The target is L-2-amino-thiazoline-4-carboxylic acid hydrolase, a bacterial enzyme. The site is a largely helical surface, approached here by a 70-residue minibinder.

Target sequence: MPTSILDATKIQSRIVIPIVKALEKELGRERAHHIVGEAIAQSYVAYRDKLGFEKDQHPRGEGHESGDGPAFPVEREIVEDTDKLFGQNITECAFADYFLSIGEPEIGALMTCGVDFAAEARMRPSWEFQRTQTRMQGAPFCDFRWRKTDSKT

Starting binder: SESITDKAILIAVIIQLLAAAANLDDEDVSDFLKLLAKSLYDRLSDDDKKEAKERAKKNGLFDIMDEVLN

A model of the two together, with the target as the first chain:
């Protein structure tokens, strides 16, 4: 049985969390989180580049189960769905539940939610992406919002 | 800003990630650690990249670092 996405993230976090805390001690929290967060986001972008993707695909499939891969561990409520606007609220997130339960929501965000802006900029350059709150931050839902722009530049 | 201390800790972290990746059987976990190490490595200057490679060799991790970089 392949490792679930959540189980893989838990294993990764047991290695990453102590590393981030060591960097916090040496560099301060803000700089440590910036360096690690950017590095994780770039590694995710590199991973997605290796797999291949179609640019500017409508975001309706993001954060949802698809194909032959392991189930993505979230529940969503769609709040807008047109050709140029897509909005969803992530109302349950097993990543957030886990990292909150171990008292590490900030590092959990670096490993998960924090990649979303870099990933969207890479995959959907013709879409404006916004998110102002997350389950990982303690909010009742993550407010994912996409708007297709008229210009790519 | 970058300091000598900042560069030394980043190189140490890269080595630590590669060592952890080398000791794990789970490909998905190991690949994540390798990619993170590469992302940190790519932030280094050319001189610090040479230092990181030398430290990887010294720690018996040159083959895994070479795999990651190529």
């Amino acid at each position: 049985m392949p490792t679930s996405i959540l189980d893989a993230t838990k294993i990764q976090s047991r290695i990453v969390i102590p590393i981030v805390k060591a960097l916090e001690k040496e560099l301060g929290r803000e700089r440590a989180h910036h360096i690690v967060g950017e590095a994780i986001a770039q590694s995710y972008v590199a991973y997605r580049d290796k797999l291949g993707f179609e640019k500017d695909q409508h975001p309706r499939g993001e954060g949802h189960e698809s194909g032959d891969g392991p189930a993505f561990p979230v529940e969503r409520e769609i709040v807008e769905d047109t050709d140029k606007l897509f909005g969803q609220n992530i109302t349950e997130c097993a990543f957030a539940d886990y990292f909150l339960s171990i008292g590490e929501p900030e590092i959990g965000a670096l490993m998960t939610c924090g990649v979303d802006f870099a990933a969207e900029a890479r995959m959907r350059p013709s879409w404006e992406f916004q998110r102002t709150q997350t389950r990982m931050q303690g909010a009742p839902f993550c407010d994912f919002r996409w708007r297709k722009t008229d210009s790519k530049t | 800003s970058e300091s000598i201390t900042d560069k030394a800790i980043l190189i140490a972290v890269i080595i630590q990630l590669l060592a952890a990746a080398a000791n794990l059987d789970d490909e998905d976990v190991s690949d994540f650690l390798k990619l993170l190490a590469k992302s940190l490595y790519d932030r280094l200057s050319d001189d610090d990249k040479k230092e990181a490679k030398e430290r990887a060799k010294k720690n018996g991790l040159f083959d895994i670092m070479d795999e990651v970089l190529n």

The binder's first helix lays I9, V13, Q16, L17 and A20 along a hydrophobic strip formed by target I15, I19, L23 and L27. Its second helix runs from target A8 and I11 across to A39 and I40. Salt bridges join binder D6 to target R31 and binder R43 to target E38. All structures and outcomes here are computed, with nothing measured in a laboratory. Each variant is compared with the baseline, the best design so far.

Variant 1 changes V to A at position 29 and L to N at position 36. It is predicted to bind far less tightly than the baseline. Binder V29 ordinarily rests on target A8 and I11, and L36 on target A39 and I40. The variant has no reliable modelled placement, plausibly because one hydrophobic contact shrinks while the other turns polar.

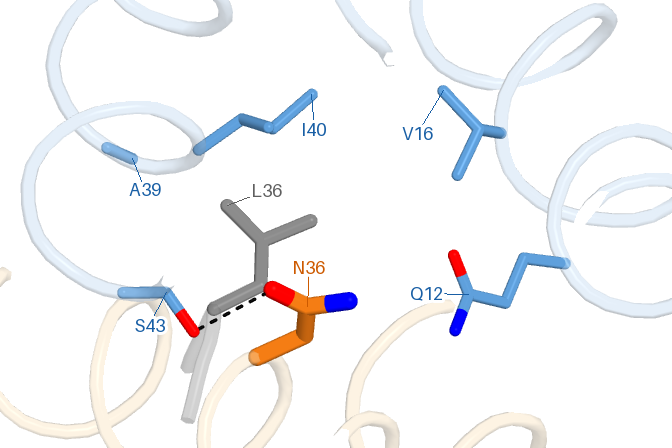
L to N at position 36 near target Q12, V16, A39, I40 and S43, with the old side chain gray, the new one orange and target residues blue. In every panel, a dashed line is a polar contact in that particular model; some don't hold up in repeat predictions, and the text doesn't count them.

Variant 2 changes D to Y at position 6, I to W at position 9 and R to Y at position 43. Bearing these substitutions, the binder is expected to bind much less strongly. Neither salt bridge can survive, and a bulky indole replaces the isoleucine lying against target L23, E26 and L27. No dependable complex emerges to show whether charge or bulk matters more.

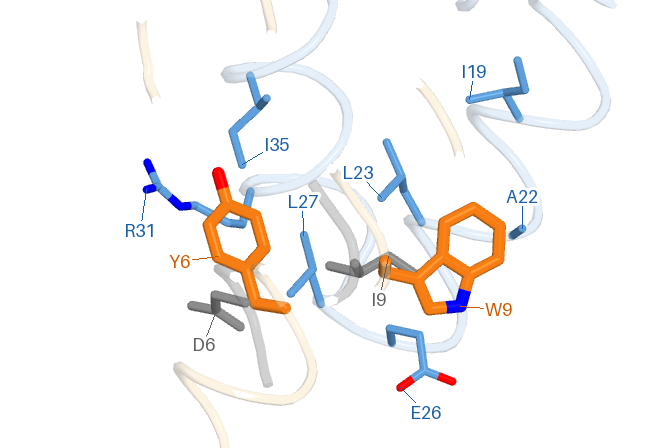
I to W at position 9 and D to Y at position 6, near target L23, E26, L27 and R31.

Variant 3 changes L to A at position 17 and L to N at position 35. The pair makes for a far worse predicted binder. In the baseline, binder L17 meets target I19, while L35 only grazes target S43 and Y47. The variant's placement is uncertain, but losing nonpolar surface from both helices is a reasonable explanation.

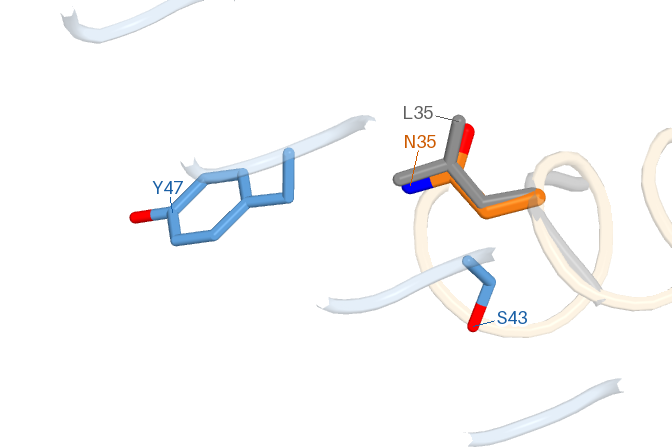
L to N at position 35, beside target S43 and Y47.

Variant 4 changes L to Y at position 36 and R to H at position 43. Predicted binding is sharply reduced, and the new contacts cannot be assigned. Tyrosine brings a hydroxyl toward nonpolar target A39 and I40, where it may lack a hydrogen-bond partner. Histidine, shorter than arginine and mostly neutral, is unlikely to keep the salt bridge to target E38.

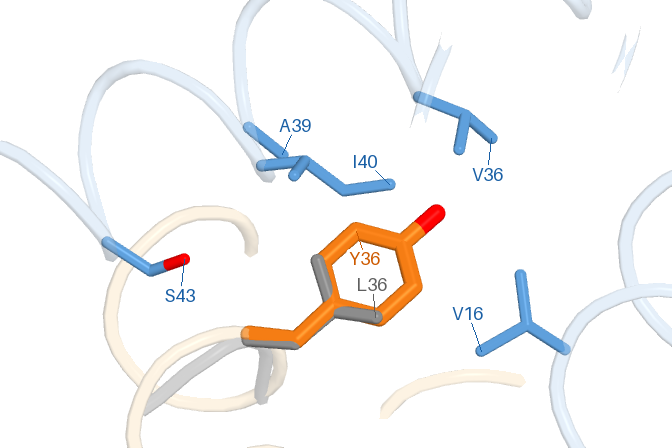
L to Y at position 36, superimposed on the baseline pose near target V16, V36, A39 and I40.

Variant 5 changes E to A at position 2 and S to T at position 39. These substitutions greatly hinder modelled binding. Binder position 2 loses a glancing contact with target R31. Binder S39 hydrogen-bonds to the backbone of target A39 and to S43; threonine keeps a bond to S43 and touches A39 and Q42, but loses the bond to A39. Its extra methyl group may fit poorly so close to the target helix.

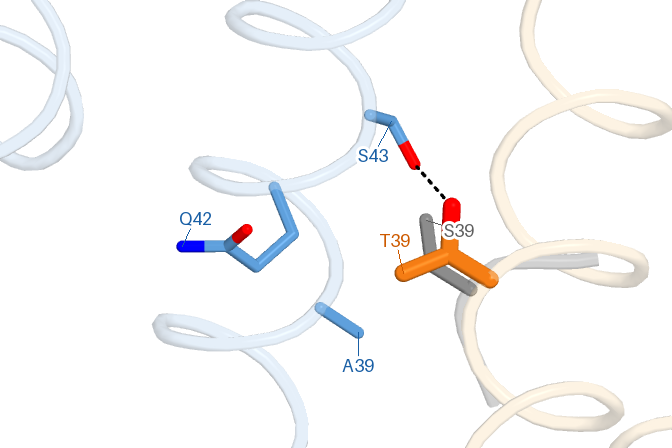
S to T at position 39, beside target A39, Q42 and S43.

Variant 6 changes S to A at position 1 and F to I at position 32. Together they severely weaken predicted binding, leaving no trustworthy pose. Binder S1 only brushes target R31, whereas F32 lies against target Q12. Losing the ring seems the likelier cause, although the substitutions are not tested separately.

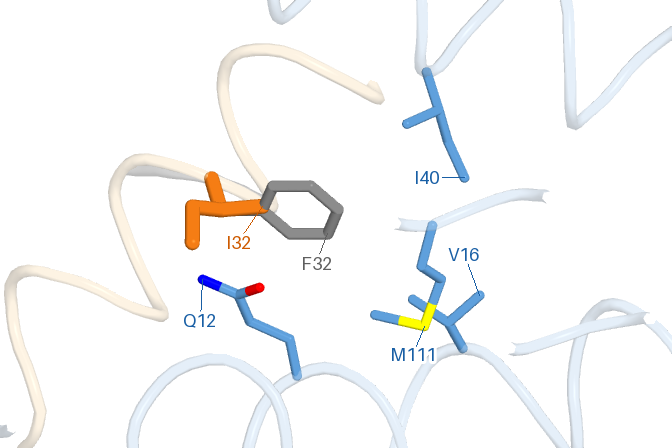
F to I at position 32, superimposed on the baseline pose near target Q12, V16, I40 and M111.

Variant 7 changes L to Y at position 17 and R to M at position 43. It is expected to bind far less tightly than the baseline. Tyrosine may be too large for leucine's place against target I19, and methionine has no charge to offer target E38. Both explanations are inferences, since the variant cannot be placed with confidence.

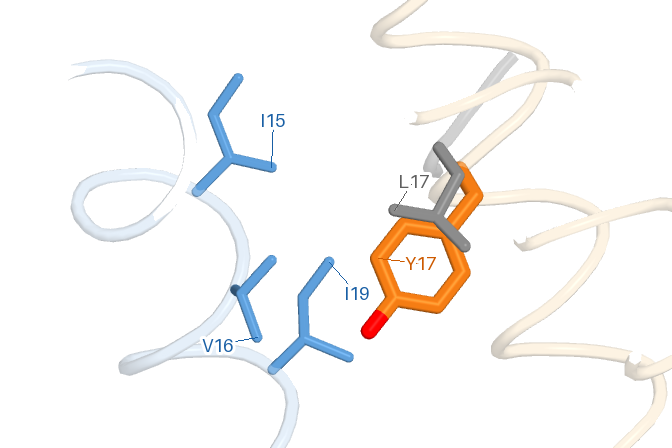
L to Y at position 17, near target I15, V16 and I19.

Variant 8 changes L to F at position 10, F to Y at position 32 and L to F at position 33. So altered, the binder is predicted to bind much less strongly. The original residues lie near target I35, Q12 and I15, respectively. Enlarging all three may crowd the interface, though no reliable structure confirms this.

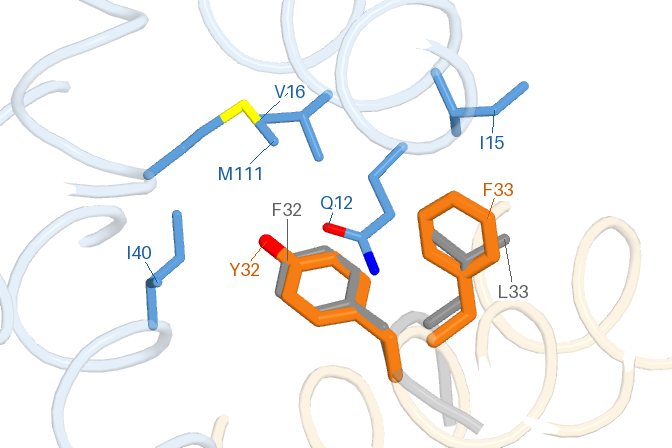
F to Y at position 32 and L to F at position 33, near target Q12, I15, V16, I40 and M111.

Variant 9 changes V to S at position 29 and L to P at position 36. The result is a far worse computed binder with no well-defined placement. Serine offers little hydrophobic surface to target A8 and I11. Proline lacks a backbone amide hydrogen and probably distorts the second helix where leucine meets target A39 and I40.

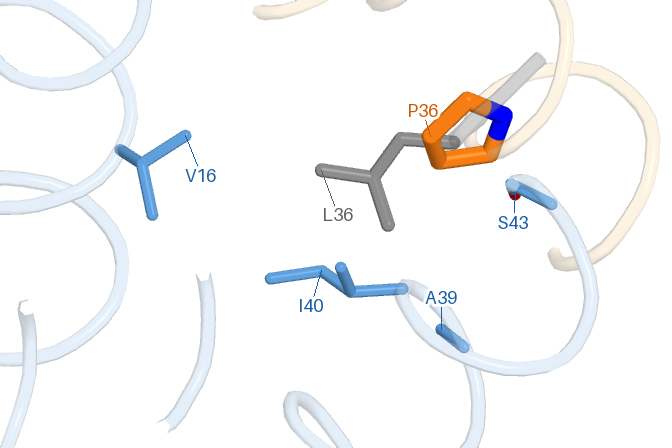
L to P at position 36, near target V16, A39, I40 and S43.

Variant 10 changes V to I at position 29 and L to F at position 36. Predicted binding is greatly improved. Binder I29 keeps the contacts with target A8 and I11, while F36 retains target A39 and I40 and also reaches target V16 and V36. Binder L35 now settles against target Y47. The phenyl ring appears to fill a hydrophobic recess without having to bury a hydroxyl, as tyrosine might, though isoleucine may share the credit. Both substitutions enter the baseline.

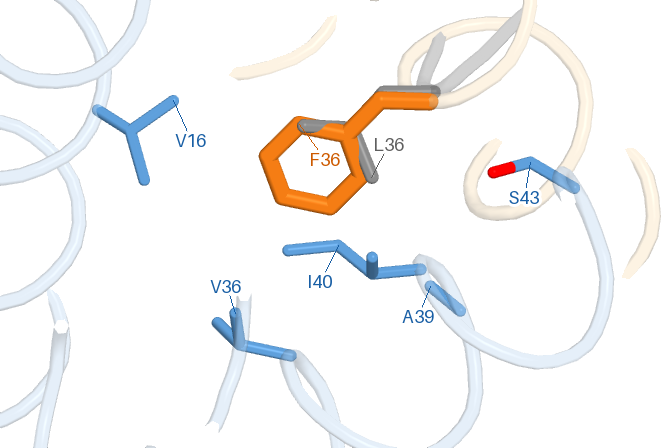
L to F at position 36, near target V16, V36, A39 and I40.

Variant 11 changes D to Q at position 6, I to L at position 9 and S to A at position 39. This combination helps predicted binding. Binder Q6 trades the salt bridge with target R31 for a hydrogen bond and touches target I35 as well as L27. Binder L9 keeps the same partners. Alanine gives up serine's hydrogen bonds but still sits against target A39, suggesting, alongside the threonine result, that small size matters more than polarity here. Although binder R43 now lies near the likewise positive target R31, all three substitutions join the baseline.

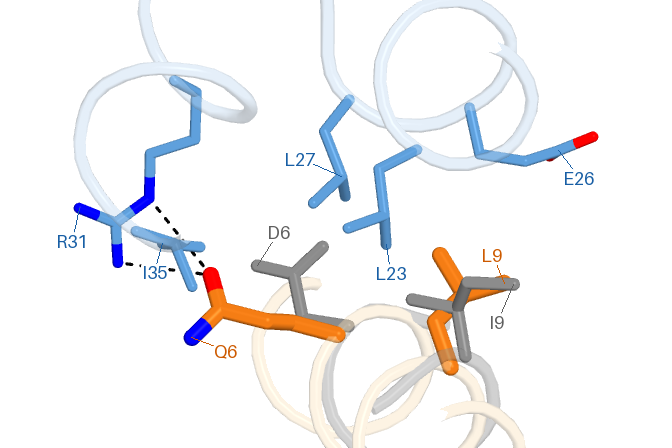
I to L at position 9 and D to Q at position 6, near target L23, E26, L27, R31 and I35.

Variant 12 changes S to G at position 1, E to Y at position 2 and L to Y at position 33. The set greatly weakens modelled binding. Binder L33 contacts target I15, and tyrosine adds target Q12. Binder Y2 meets target R31, and binder D31 pairs with target K50. However, binder A20 leaves target I15, F32 leaves target M111, and Q6 loses its hydrogen bond to target R31. The larger residue at position 33 may push its neighbours away from the target.

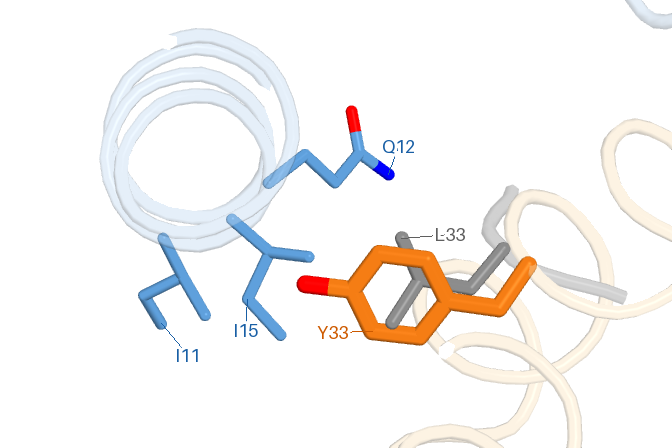
L to Y at position 33, beside target I11, Q12 and I15.

Variant 13 changes L to Y at position 33 and E to K at position 54. It is predicted to bind far less tightly than the baseline. Position 54 makes no persistent target contact in either form. Binder A20 and F32 lose the same contacts as before, and F36 parts from target V16, which strengthens the suspicion that Y33 acts as a wedge.

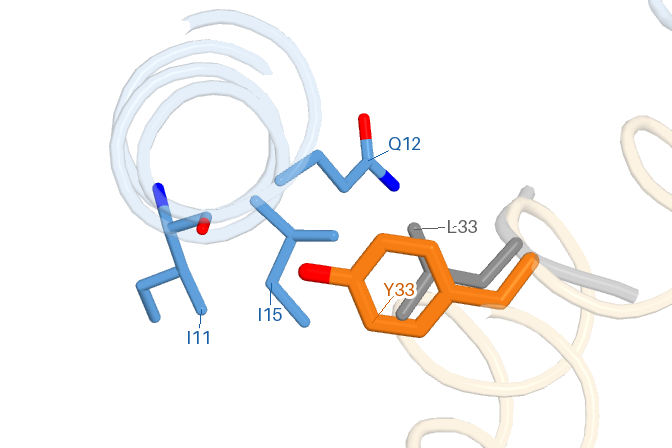
L to Y at position 33 in variant 13, with target I11, Q12 and I15.

Variant 14 changes E to Y at position 2, D to E at position 31 and L to Y at position 33. With these substitutions, the binder is expected to bind less strongly. Previously unengaged positions gain partners: binder Y2 rests on target R31 and I35, and E31 forms a salt bridge with target K50. The backbone of binder S1 also bonds to target R31. These additions may soften the decline, but the losses at binder Q6, A20 and F32 recur.

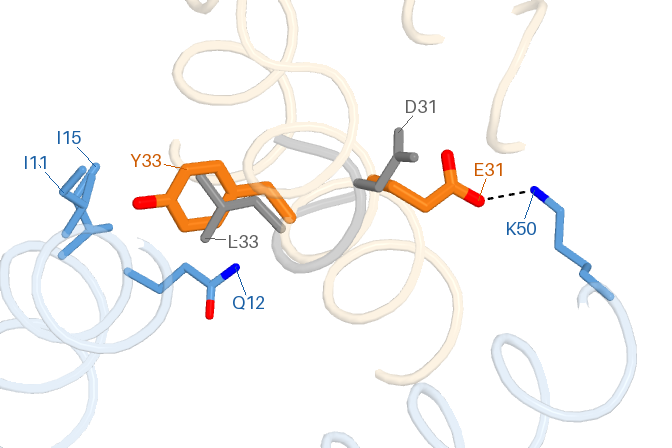
L to Y at position 33 and D to E at position 31, with target I11, Q12, I15 and K50.

Variant 15 changes D to S at position 25 and L to Y at position 33. This makes for a much worse predicted binder. Position 25 lies in a loop and has no lasting target contact either way. Binder Y33 again touches target Q12 and I15, and the same losses appear at binder Q6, A20 and F32. Tyrosine, the common factor, is the probable cause.

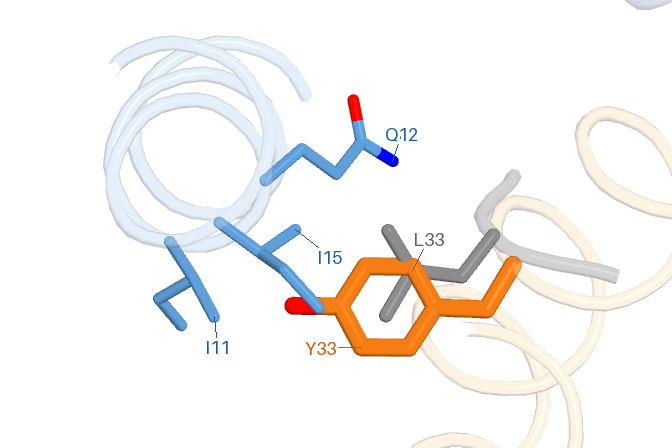
L to Y at position 33 in variant 15, with target I11, Q12 and I15.

Variant 16 changes L to V at position 33 and R to Q at position 43. Computed binding is greatly reduced. Valine scarcely reaches target I15, and glutamine replaces the salt bridge to target E38 with a hydrogen bond to the backbone of target I35. Binder A20 also loses target I15, and F32 loses target I40 and M111. Either substitution could account for the looser fit.

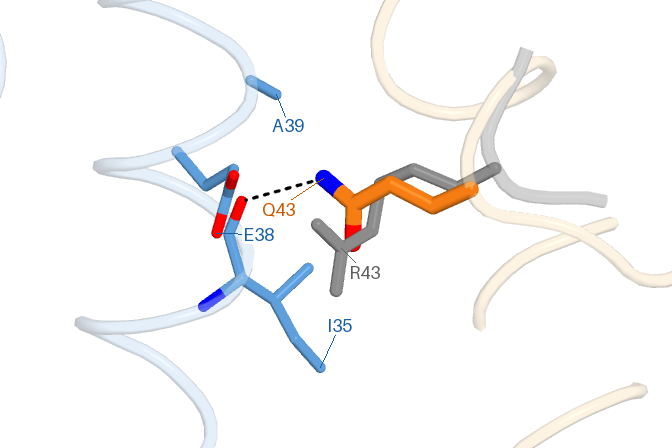
R to Q at position 43, beside target I35, E38 and A39.

The best design is variant 11, which carries Q6, L9, I29, F36 and A39 and is predicted to bind far better than the starting binder.

Final binder: SESITQKALLIAVIIQLLAAAANLDDEDISDFLKLFAKALYDRLSDDDKKEAKERAKKNGLFDIMDEVLN

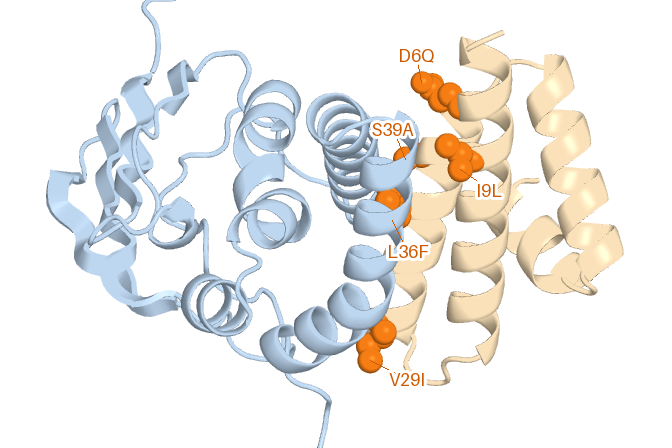
The final complex, with the target pale blue, the binder pale orange and side chains that differ from the start as orange spheres.

For this target, the predictions favor two helices with closely fitted hydrophobic faces. On the first, binder L9, V13, L17 and A20 cover the strip from target I15 to L27, while Q6 combines packing with a hydrogen bond to target R31. On the second, they favor a branched aliphatic residue at position 29, phenylalanine at 32 and 36 around target V16 and I40, leucine at 33 and 35, and a small residue at 39. Arginine at 43, opposite target E38, appears worth keeping, although it is never replaced alone. The predictions disfavor combinations that put polar groups or proline at position 36, change the size of the leucines at 17 or 33, or gain peripheral contacts at the expense of central packing.